Ranking minibinder variants against dihydrofolate reductase

The target is dihydrofolate reductase, with this sequence: MKMATIVAMDEDGYIGKGNNLPWKLASDMARFKRLTEGDGFNSVIMGRKTWDSLPNSSRPLPERVNIVMSRDTNWQAEGAETALYVGRAIELAFAEGSEECWVIGGAQVYEMFLDRVDEIHVTTVHTTGSGEVGFPGWDRSGWSEEIIERLEADSDNEHGSTYSVWTKS

The minibinder starts from this sequence: MEEVIEEIIRVVGKKLGSEEKEEEYRKLFLKHKDKVFSLQENGEFEKLHSYIDSLLKDYNDREKEVIKNHLLDLAYLKVEI

Folding the sequences together gives this model.
């Protein structure tokens, strides 16, 4: 099972502002959907705050096993599996027969999985100062970047962006 | 927190196949927990891995995998989600 993180951040490393994304990037949302769905045998791991932020029409995220991390042993939600810790979340994804398991946030969940993922998929949004919540401290010196795609701003994308896949060197 | 810690310890005992291994892991965690938490809290991840690896020299590969992964789980228990 491949473990991967997927995140969009500005050039300062900001990923969120309050309970919302700081930008509207239709191309990044399409890529998120395509990558996390894959061939329909994938799972996603998220924190409870990220789960609560999903619109009702996208909660659970369709075509994916949804795994929600919470320290509350009594928390449950229709359409989600629950995990109290990282090892349990990974076991749930594996037990569901997942080909790929995607870590989709928020900041604390990104941090907890930094030592467990094979790849980090980063969309760098070409702007600065966009938010209040940053991606965790990530020592990139042990990682190699492959730039996959550069996109310009247009009517559906407020900013230009660079999509990269990072792997351990 | 204590409830999650006890679950992880029981899971290690179950994966390693004995109450003796569960108790061995419990003792290992209790002896080293302060250092494990400190290294995680300070962001010293390379040292965290090296420290854990140093504790596991006398274990076989299967035991090392189970114990290390669950010590890492415990190291992150203070992180709010």
């Amino acid at each position: 099972m491949k473990m991967a993180t997927i995140v969009a951040m500005d050039e300062d490393g900001y990923i969120g502002k309050g309970n919302n994304l700081p930008w509207k990037l239709a191309s990044d949302m399409a890529r998120f959907k395509r990558l996390t769905e894959g061939d329909g045998f994938n799972s996603v791991i998220m924190g409870r705050k990220t789960w609560d932020s999903l619109p009702n029409s996208s909660r659970p995220l369709p075509e994916r096993v949804n795994i929600v991390m919470s320290r509350d042993t009594n928390w449950q939600a229709e359409g989600a599996e629950t995990a109290l810790y990282v090892g349990r979340a990974i076991e749930l994804a594996f037990a569901e027969g997942s080909e790929e398991c995607w870590v989709i946030g928020g900041a604390q969940v990104y941090e907890m999985f930094l030592d467990r993922v094979d790849e980090i998929h980063v969309t760098t949004v070409h702007t600065t100062g966009s938010g209040e919540v940053g991606f965790p401290g990530w020592d990139r010196s042990g990682w190699s970047e492959e730039i996959i795609e550069r996109l310009e701003a247009d009517s559906d994308n407020e900013h230009g962006s660079t999509y990269s896949v990072w792997t351990k060197s | 927190m204590e409830e999650v810690i006890e679950e992880i310890i029981r899971v290690v005992g179950k994966k390693l196949g004995s109450e003796e291994k569960e108790e061995e892991y419990r003792k290992l965690f209790l002896k080293h927990k302060d250092k494990v938490f400190s290294l995680q809290e300070n962001g010293e991840f390379e040292k965290l891995h090296s420290y854990i690896d140093s504790l596991l020299k006398d274990y076989n590969d299967r035991e090392k995998e189970v114990i290390k992964n669950h010590l890492l789980d415990l190291a992150y228990l203070k992180v709010e989600i």

Every structure and every effect on binding here is a computed prediction, presumably a reasonable guess, and none is a measurement.

1. We first alter the binder by I8Q/L77F, and its predicted grip on the target loosens. In the starting design, binder Ile8, on helix 1, rests against target Tyr85, while binder Leu77, on helix 4, only grazes target Arg71 and Tyr85. The mutant cannot be placed with confidence. Glutamine may spoil a hydrophobic contact, or phenylalanine may be too bulky, but the pair cannot tell us which. The starting design remains the current lead.

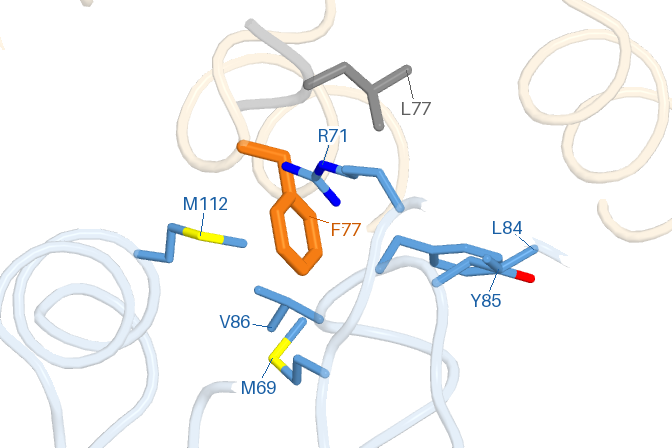
Binder edit L77F is laid onto the earlier pose near target Arg71 and Tyr85, with the old side chain gray, the new one orange and target residues blue. These views use one predicted model apiece and draw its polar contacts as dashes; a bond that most other predictions lack is treated as absent in the text.

2. L77Q on its own is predicted to weaken binding to the target. Binder Leu77 makes only light contact with target Arg71 and Tyr85, yet with glutamine there, no reliable pose emerges. Such faint contacts hardly explain the loss, though we might infer that this spot prefers a nonpolar side chain. We keep leucine.

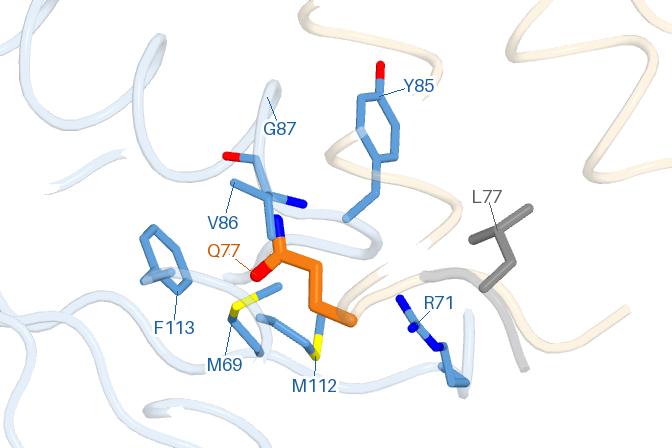
L77Q is overlaid on the earlier pose, among target Met69, Arg71, Tyr85 and Met112.

3. For binding to the target, Y76F/E80M is computed to be harmful. Binder Tyr76, on helix 4, lies against target Met112 and has a backbone hydrogen bond with target Arg71. Binder Glu80, in the terminal loop, just brushes target Gln108. The edits remove a hydroxyl and a negative charge, and without a trustworthy pose we cannot say which matters. Neither is kept.

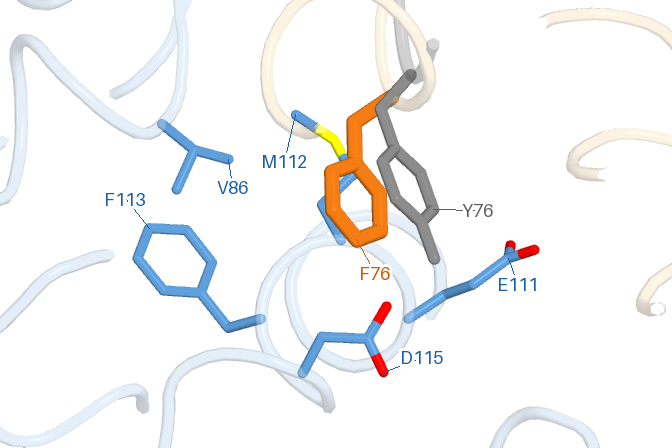
Y76F is shown on the earlier pose, with target Glu111 and Met112 nearby.

4. Following V11F/I81E, the modeled complex shows impaired binding. Binder Val11, on helix 1, scarcely reaches target Tyr85, but Ile81, the binder's last residue, nestles against target Met69, Ser70, Arg71 and Met112. The mutant's placement is uncertain. A carboxylate between two methionines would plausibly be costly, although the larger ring at binder position 11 may share the blame. The current lead stands.

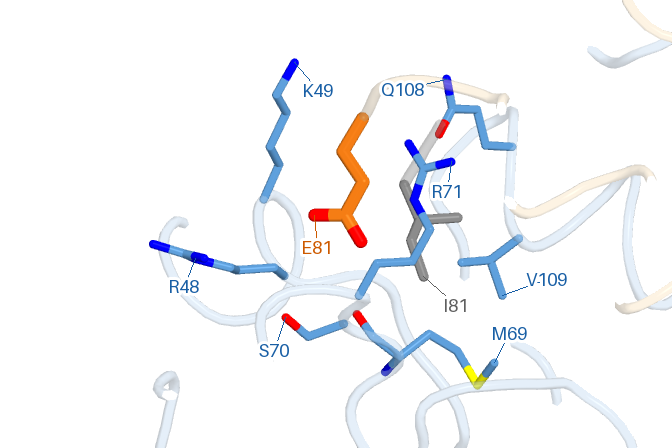
I81E is seen with target Met69, Ser70, Arg71 and Val109.

5. The modeled complex suggests that V11S/I81V, versus the current lead, tightens binding. Binder position 11 stays marginal, trading a glancing contact with target Tyr85 for one with target Glu91. Binder Val81 keeps isoleucine's contacts with target Met69 and Met112, adds target Val109, and forms backbone-to-backbone hydrogen bonds with target Arg48 and Lys49. Elsewhere, binder Phe45 meets target Leu114, and binder Tyr76 gains a hydrogen bond to target Glu111. A smaller hydrophobic residue may let the tail seat more closely, though the two edits are not tested apart. We carry both forward.

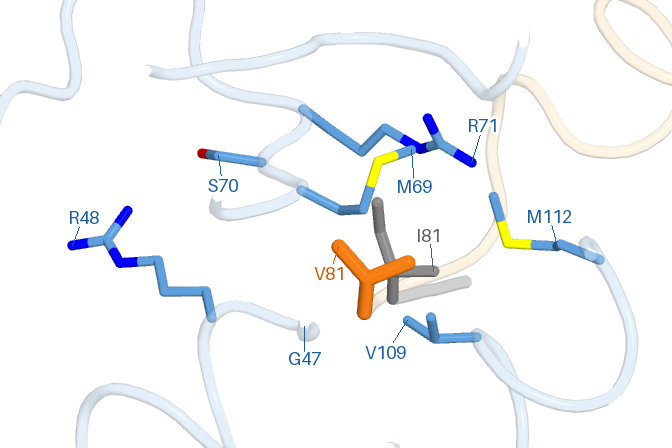
I81V is surrounded by target Arg48, Met69, Val109 and Met112.

6. We alter the binder by N69D/V79F, and its expected hold on the target slackens. Binder Asn69, on helix 4, leans on target Arg116. Binder Val79, in the tail, sits against target Gln108 and has a backbone hydrogen bond with target Arg71. No dependable pose is found for the mutant. Aspartate ought to suit a neighboring arginine, so crowding by phenylalanine is a reasonable but unproven suspicion. Both edits are dropped.

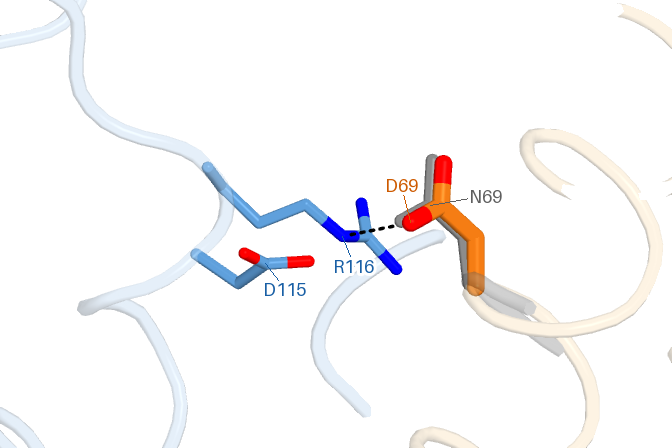
N69D appears beside target Asp115 and Arg116.

7. F45V/H49K is predicted to strengthen binding greatly. Both positions lie on binder helix 3. Where His49 simply rests on target Asp115, the binder's new Lys49 adds a salt bridge to it. Binder Phe45 covers target Glu111 and Leu114, whereas Val45 only skims that glutamate. An unfavorable approach between binder Glu46 and target Asp139 also disappears. Better charge matching along this acidic stretch is a likely explanation, but neither edit can take sole credit. This mutant becomes the current lead.

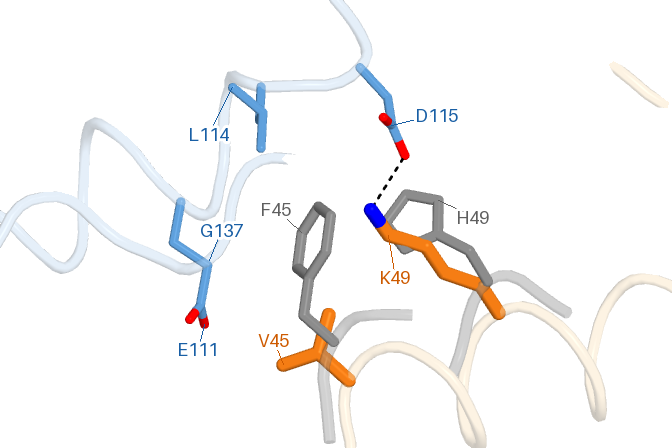
F45V/H49K is shown with target Glu111, Leu114, Asp115 and Gly137.

8. For predicted binding, D73I is severely harmful. Binder Asp73, on helix 4, lies against target Tyr85, accepts a hydrogen bond from the backbone of target Gly87, and forms a salt bridge with target Arg116. Isoleucine can supply neither polar interaction, and the mutant has no convincing pose. Because this is a single edit, we can assign the loss to this position, most likely to the missing carboxylate. Aspartate stays.

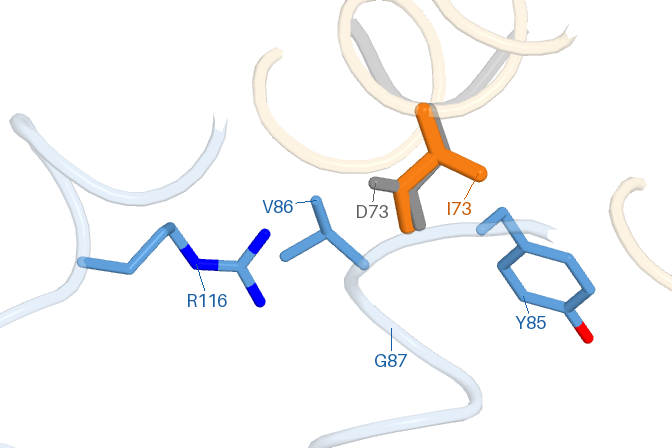
D73I is superimposed on the earlier pose by target Tyr85, Gly87 and Arg116.

9. Following K49N/L77V, the complex shows essentially unchanged binding in the prediction. Binder Asn49 loses lysine's salt bridge and hardly reaches target Asp115, and binder Glu46 again nears target Asp139. Binder Val77 has a backbone hydrogen bond with target Arg71, which leucine only grazes. Helix 1 contacts shift too: binder Glu3 gains a hydrogen bond to target Thr73, while binder Glu7 loses one to target Tyr85. Gains and losses may cancel, and we stay with the current lead.

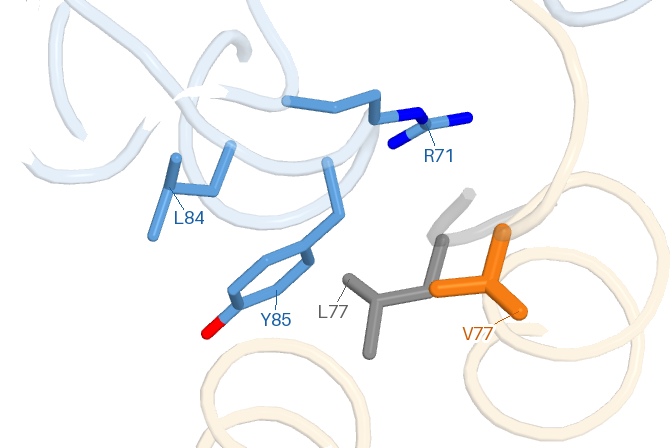
L77V is drawn with target Arg71, Leu84 and Tyr85.

10. The modeled complex suggests that N69D/K78F, versus the current lead, makes little difference to binding. Binder Asp69 keeps asparagine's contact with target Arg116 and adds a salt bridge and a backbone hydrogen bond. In the binder's tail, Phe78 has a backbone hydrogen bond with target Arg71, which Lys78 merely brushes. The contacts do not explain why these additions bring no benefit. Aspartate is at least tolerated in this setting, but neither edit is carried forward.

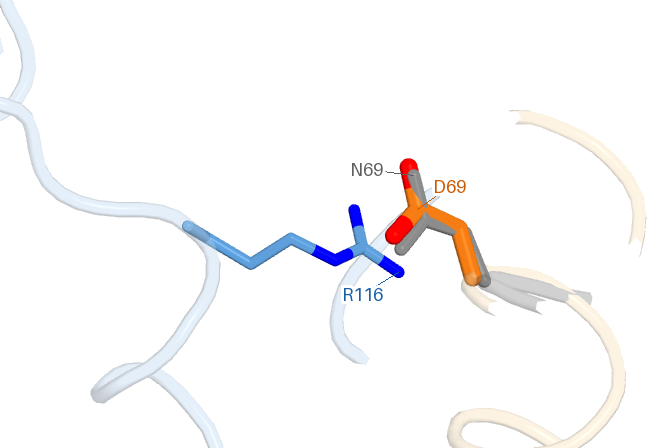
N69D is viewed next to target Arg116.

11. We alter the binder by K15Y/D73F, and its computed grip loosens sharply. Binder Lys15, on helix 1, has only a faint contact with target Glu91, whereas binder Asp73 engages target Tyr85, Gly87 and Arg116. The mutant's position on the target is unresolved. Given D73I, losing the carboxylate could suffice to explain this, though the tyrosine may contribute. The current lead is unchanged.

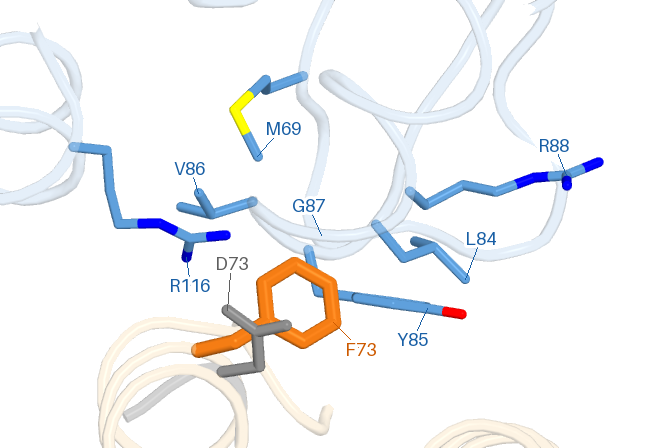
D73F is placed on the earlier pose, amid target Tyr85, Val86, Gly87 and Arg116.

12. M1P/I8N is expected to weaken binding greatly. Binder Met1 has no steady contact with the target, while binder Ile8 presses against the ring of target Tyr85. The mutant yields no reliable pose. As with I8Q, a polar amide replaces a hydrophobic side chain, and asparagine is also a poor helix former. That points toward position 8, but both of its substitutions come with a second edit. We keep neither change.

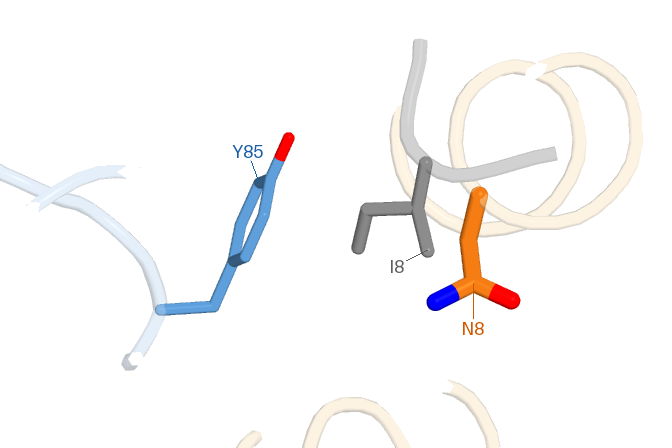
I8N is pictured alongside target Tyr85.

13. For binding to the target, V45K is predicted to be beneficial. On binder helix 3, Val45 scarcely reaches target Glu111, and the longer Lys45 lies against it. No salt bridge is modeled, although a positive charge plausibly suits this acidic neighborhood. Binder Asp73 also gains contact with target Val86, while a few contacts lapse, including that of binder Val4 with target Tyr85. This single edit gives us the new current lead.

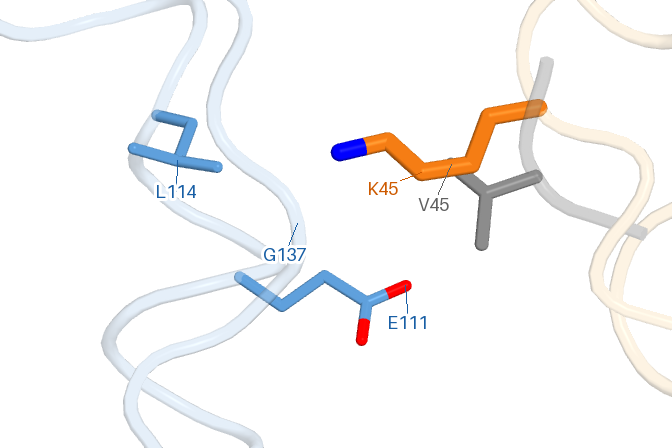
V45K is displayed with target Glu111, Leu114 and Gly137.

14. Following D73V, the modeled complex shows greatly impaired binding. Binder Asp73 now touches target Tyr85 and Val86, besides its hydrogen bond to target Gly87 and its salt bridge with target Arg116. Valine is similar in size, yet the mutant cannot be docked convincingly. We can infer that the trouble is lost polar chemistry more than added bulk. The edit is discarded.

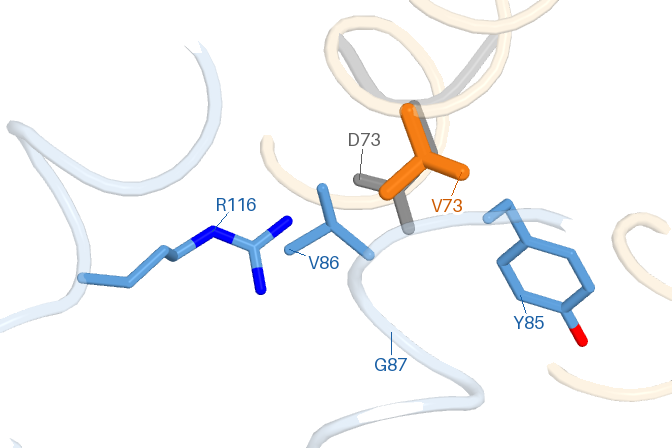
D73V is mapped onto the earlier pose near target Tyr85, Val86, Gly87 and Arg116.

15. The modeled complex suggests that E7F/K45Y, versus the current lead, loosens binding substantially. On binder helix 1, Glu7 rests on target Tyr85, while Phe7 contacts target Leu84 instead. Binder Tyr45 retains only a trace of lysine's contact with target Glu111, and binder Glu46 comes close to the like charge of target Asp139. A new salt bridge between binder Lys15 and target Glu91 does not make up the difference. Poorer charge matching on helix 3 may be involved, but the edits are not separated. The current lead holds.

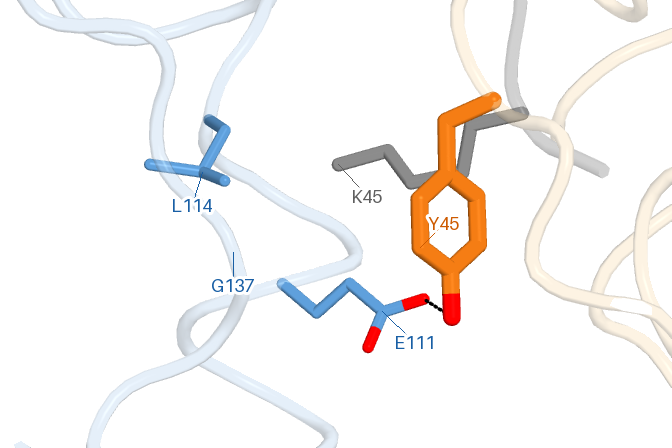
K45Y is shown near target Glu111, Leu114 and Gly137.

16. We alter the binder by K45R/D73L, and its predicted hold becomes far weaker. Arginine preserves the charge of binder Lys45 beside target Glu111, but leucine cannot reproduce the bonds from binder Asp73 to target Gly87 and Arg116. There is no credible pose to inspect. The other replacements of Asp73 make leucine the likelier cause, so we learn little about arginine. Neither edit is retained.

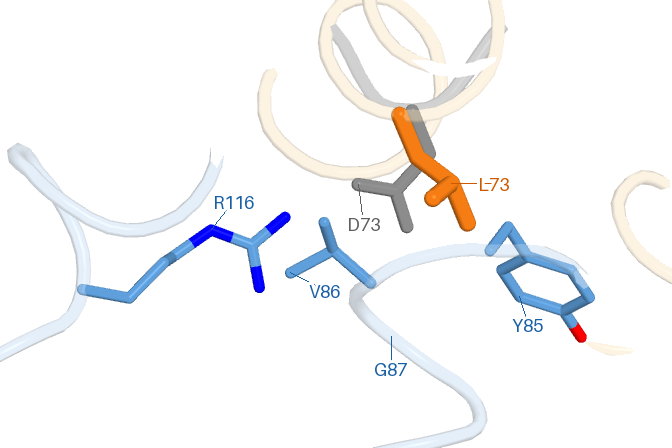
D73L is set onto the earlier pose beside target Tyr85, Gly87 and Arg116.

17. K49E/N69R is computed to weaken binding. The salt bridge from binder Lys49 to target Asp115 gives way to two neighboring negative charges. Binder Arg69 still touches target Arg116, as asparagine does, but now brings two positive charges together. Repulsion at either site or both is the natural reading, and renewed contact between binder Val4 and target Tyr85 does not offset it. We keep the current lead.

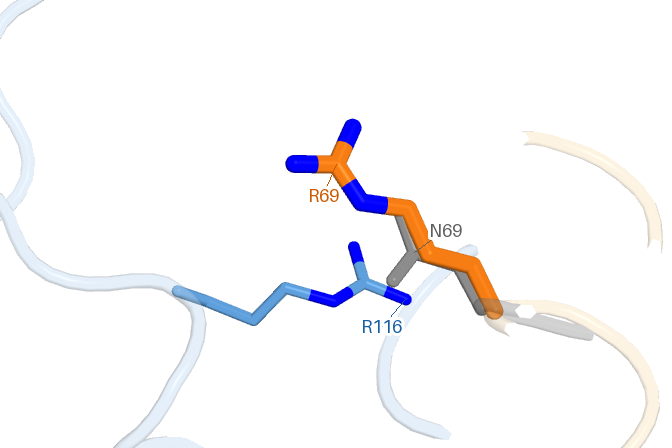
N69R is drawn beside target Arg116.

The best design overall is mutant 13. It carries V11S/F45K/H49K/I81V relative to the start, is predicted to bind far better, and has a confidently modeled interface. Here is its sequence: MEEVIEEIIRSVGKKLGSEEKEEEYRKLFLKHKDKVFSLQENGEKEKLKSYIDSLLKDYNDREKEVIKNHLLDLAYLKVEV

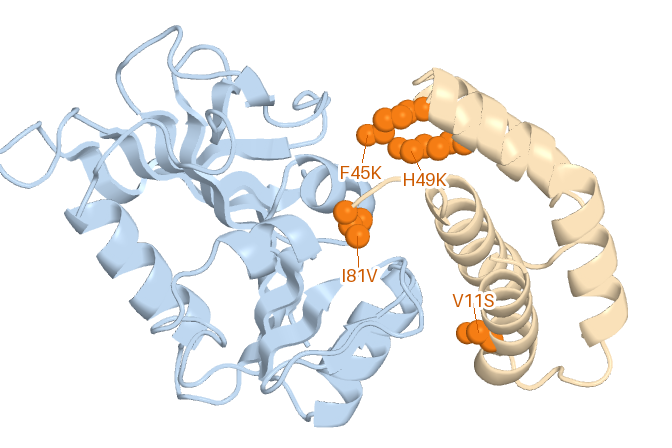
The whole final complex shows the target in pale blue and the binder in pale orange, with side chains that differ from the start as orange spheres.

So what does this target want from a binder? Most clearly, the predictions favor aspartate at binder position 73, where it links the backbone of target Gly87 with the charge of target Arg116. On binder helix 3, they favor lysines at 45 and 49, facing target Glu111 and Asp115. At the binder's tip, they favor a small hydrophobic residue, Val81, tucked against target Met69, Val109 and Met112, with its backbone bonded to target Arg48 and Lys49.

The supporting positions are less firmly established, since most are edited in pairs. The favored design keeps hydrophobic Ile8 and neighboring Glu7 against target Tyr85, Tyr76 against target Glu111 and Met112, and an aliphatic residue at 77. Binder Val79 rests on target Gln108, binder Glu80 pairs with the target's own Lys49, and binder residues 76, 77 and 79 have backbone hydrogen bonds with target Arg71. At binder position 69, asparagine is enough beside target Arg116.

Above all, the predictions argue against a hydrophobic replacement for binder Asp73. They also disfavor glutamine at binder position 77 and, more tentatively, polar amides at 8, an aromatic ring at 45 or 79, a carboxylate side chain at 81, and like charges facing target Asp115 or Arg116.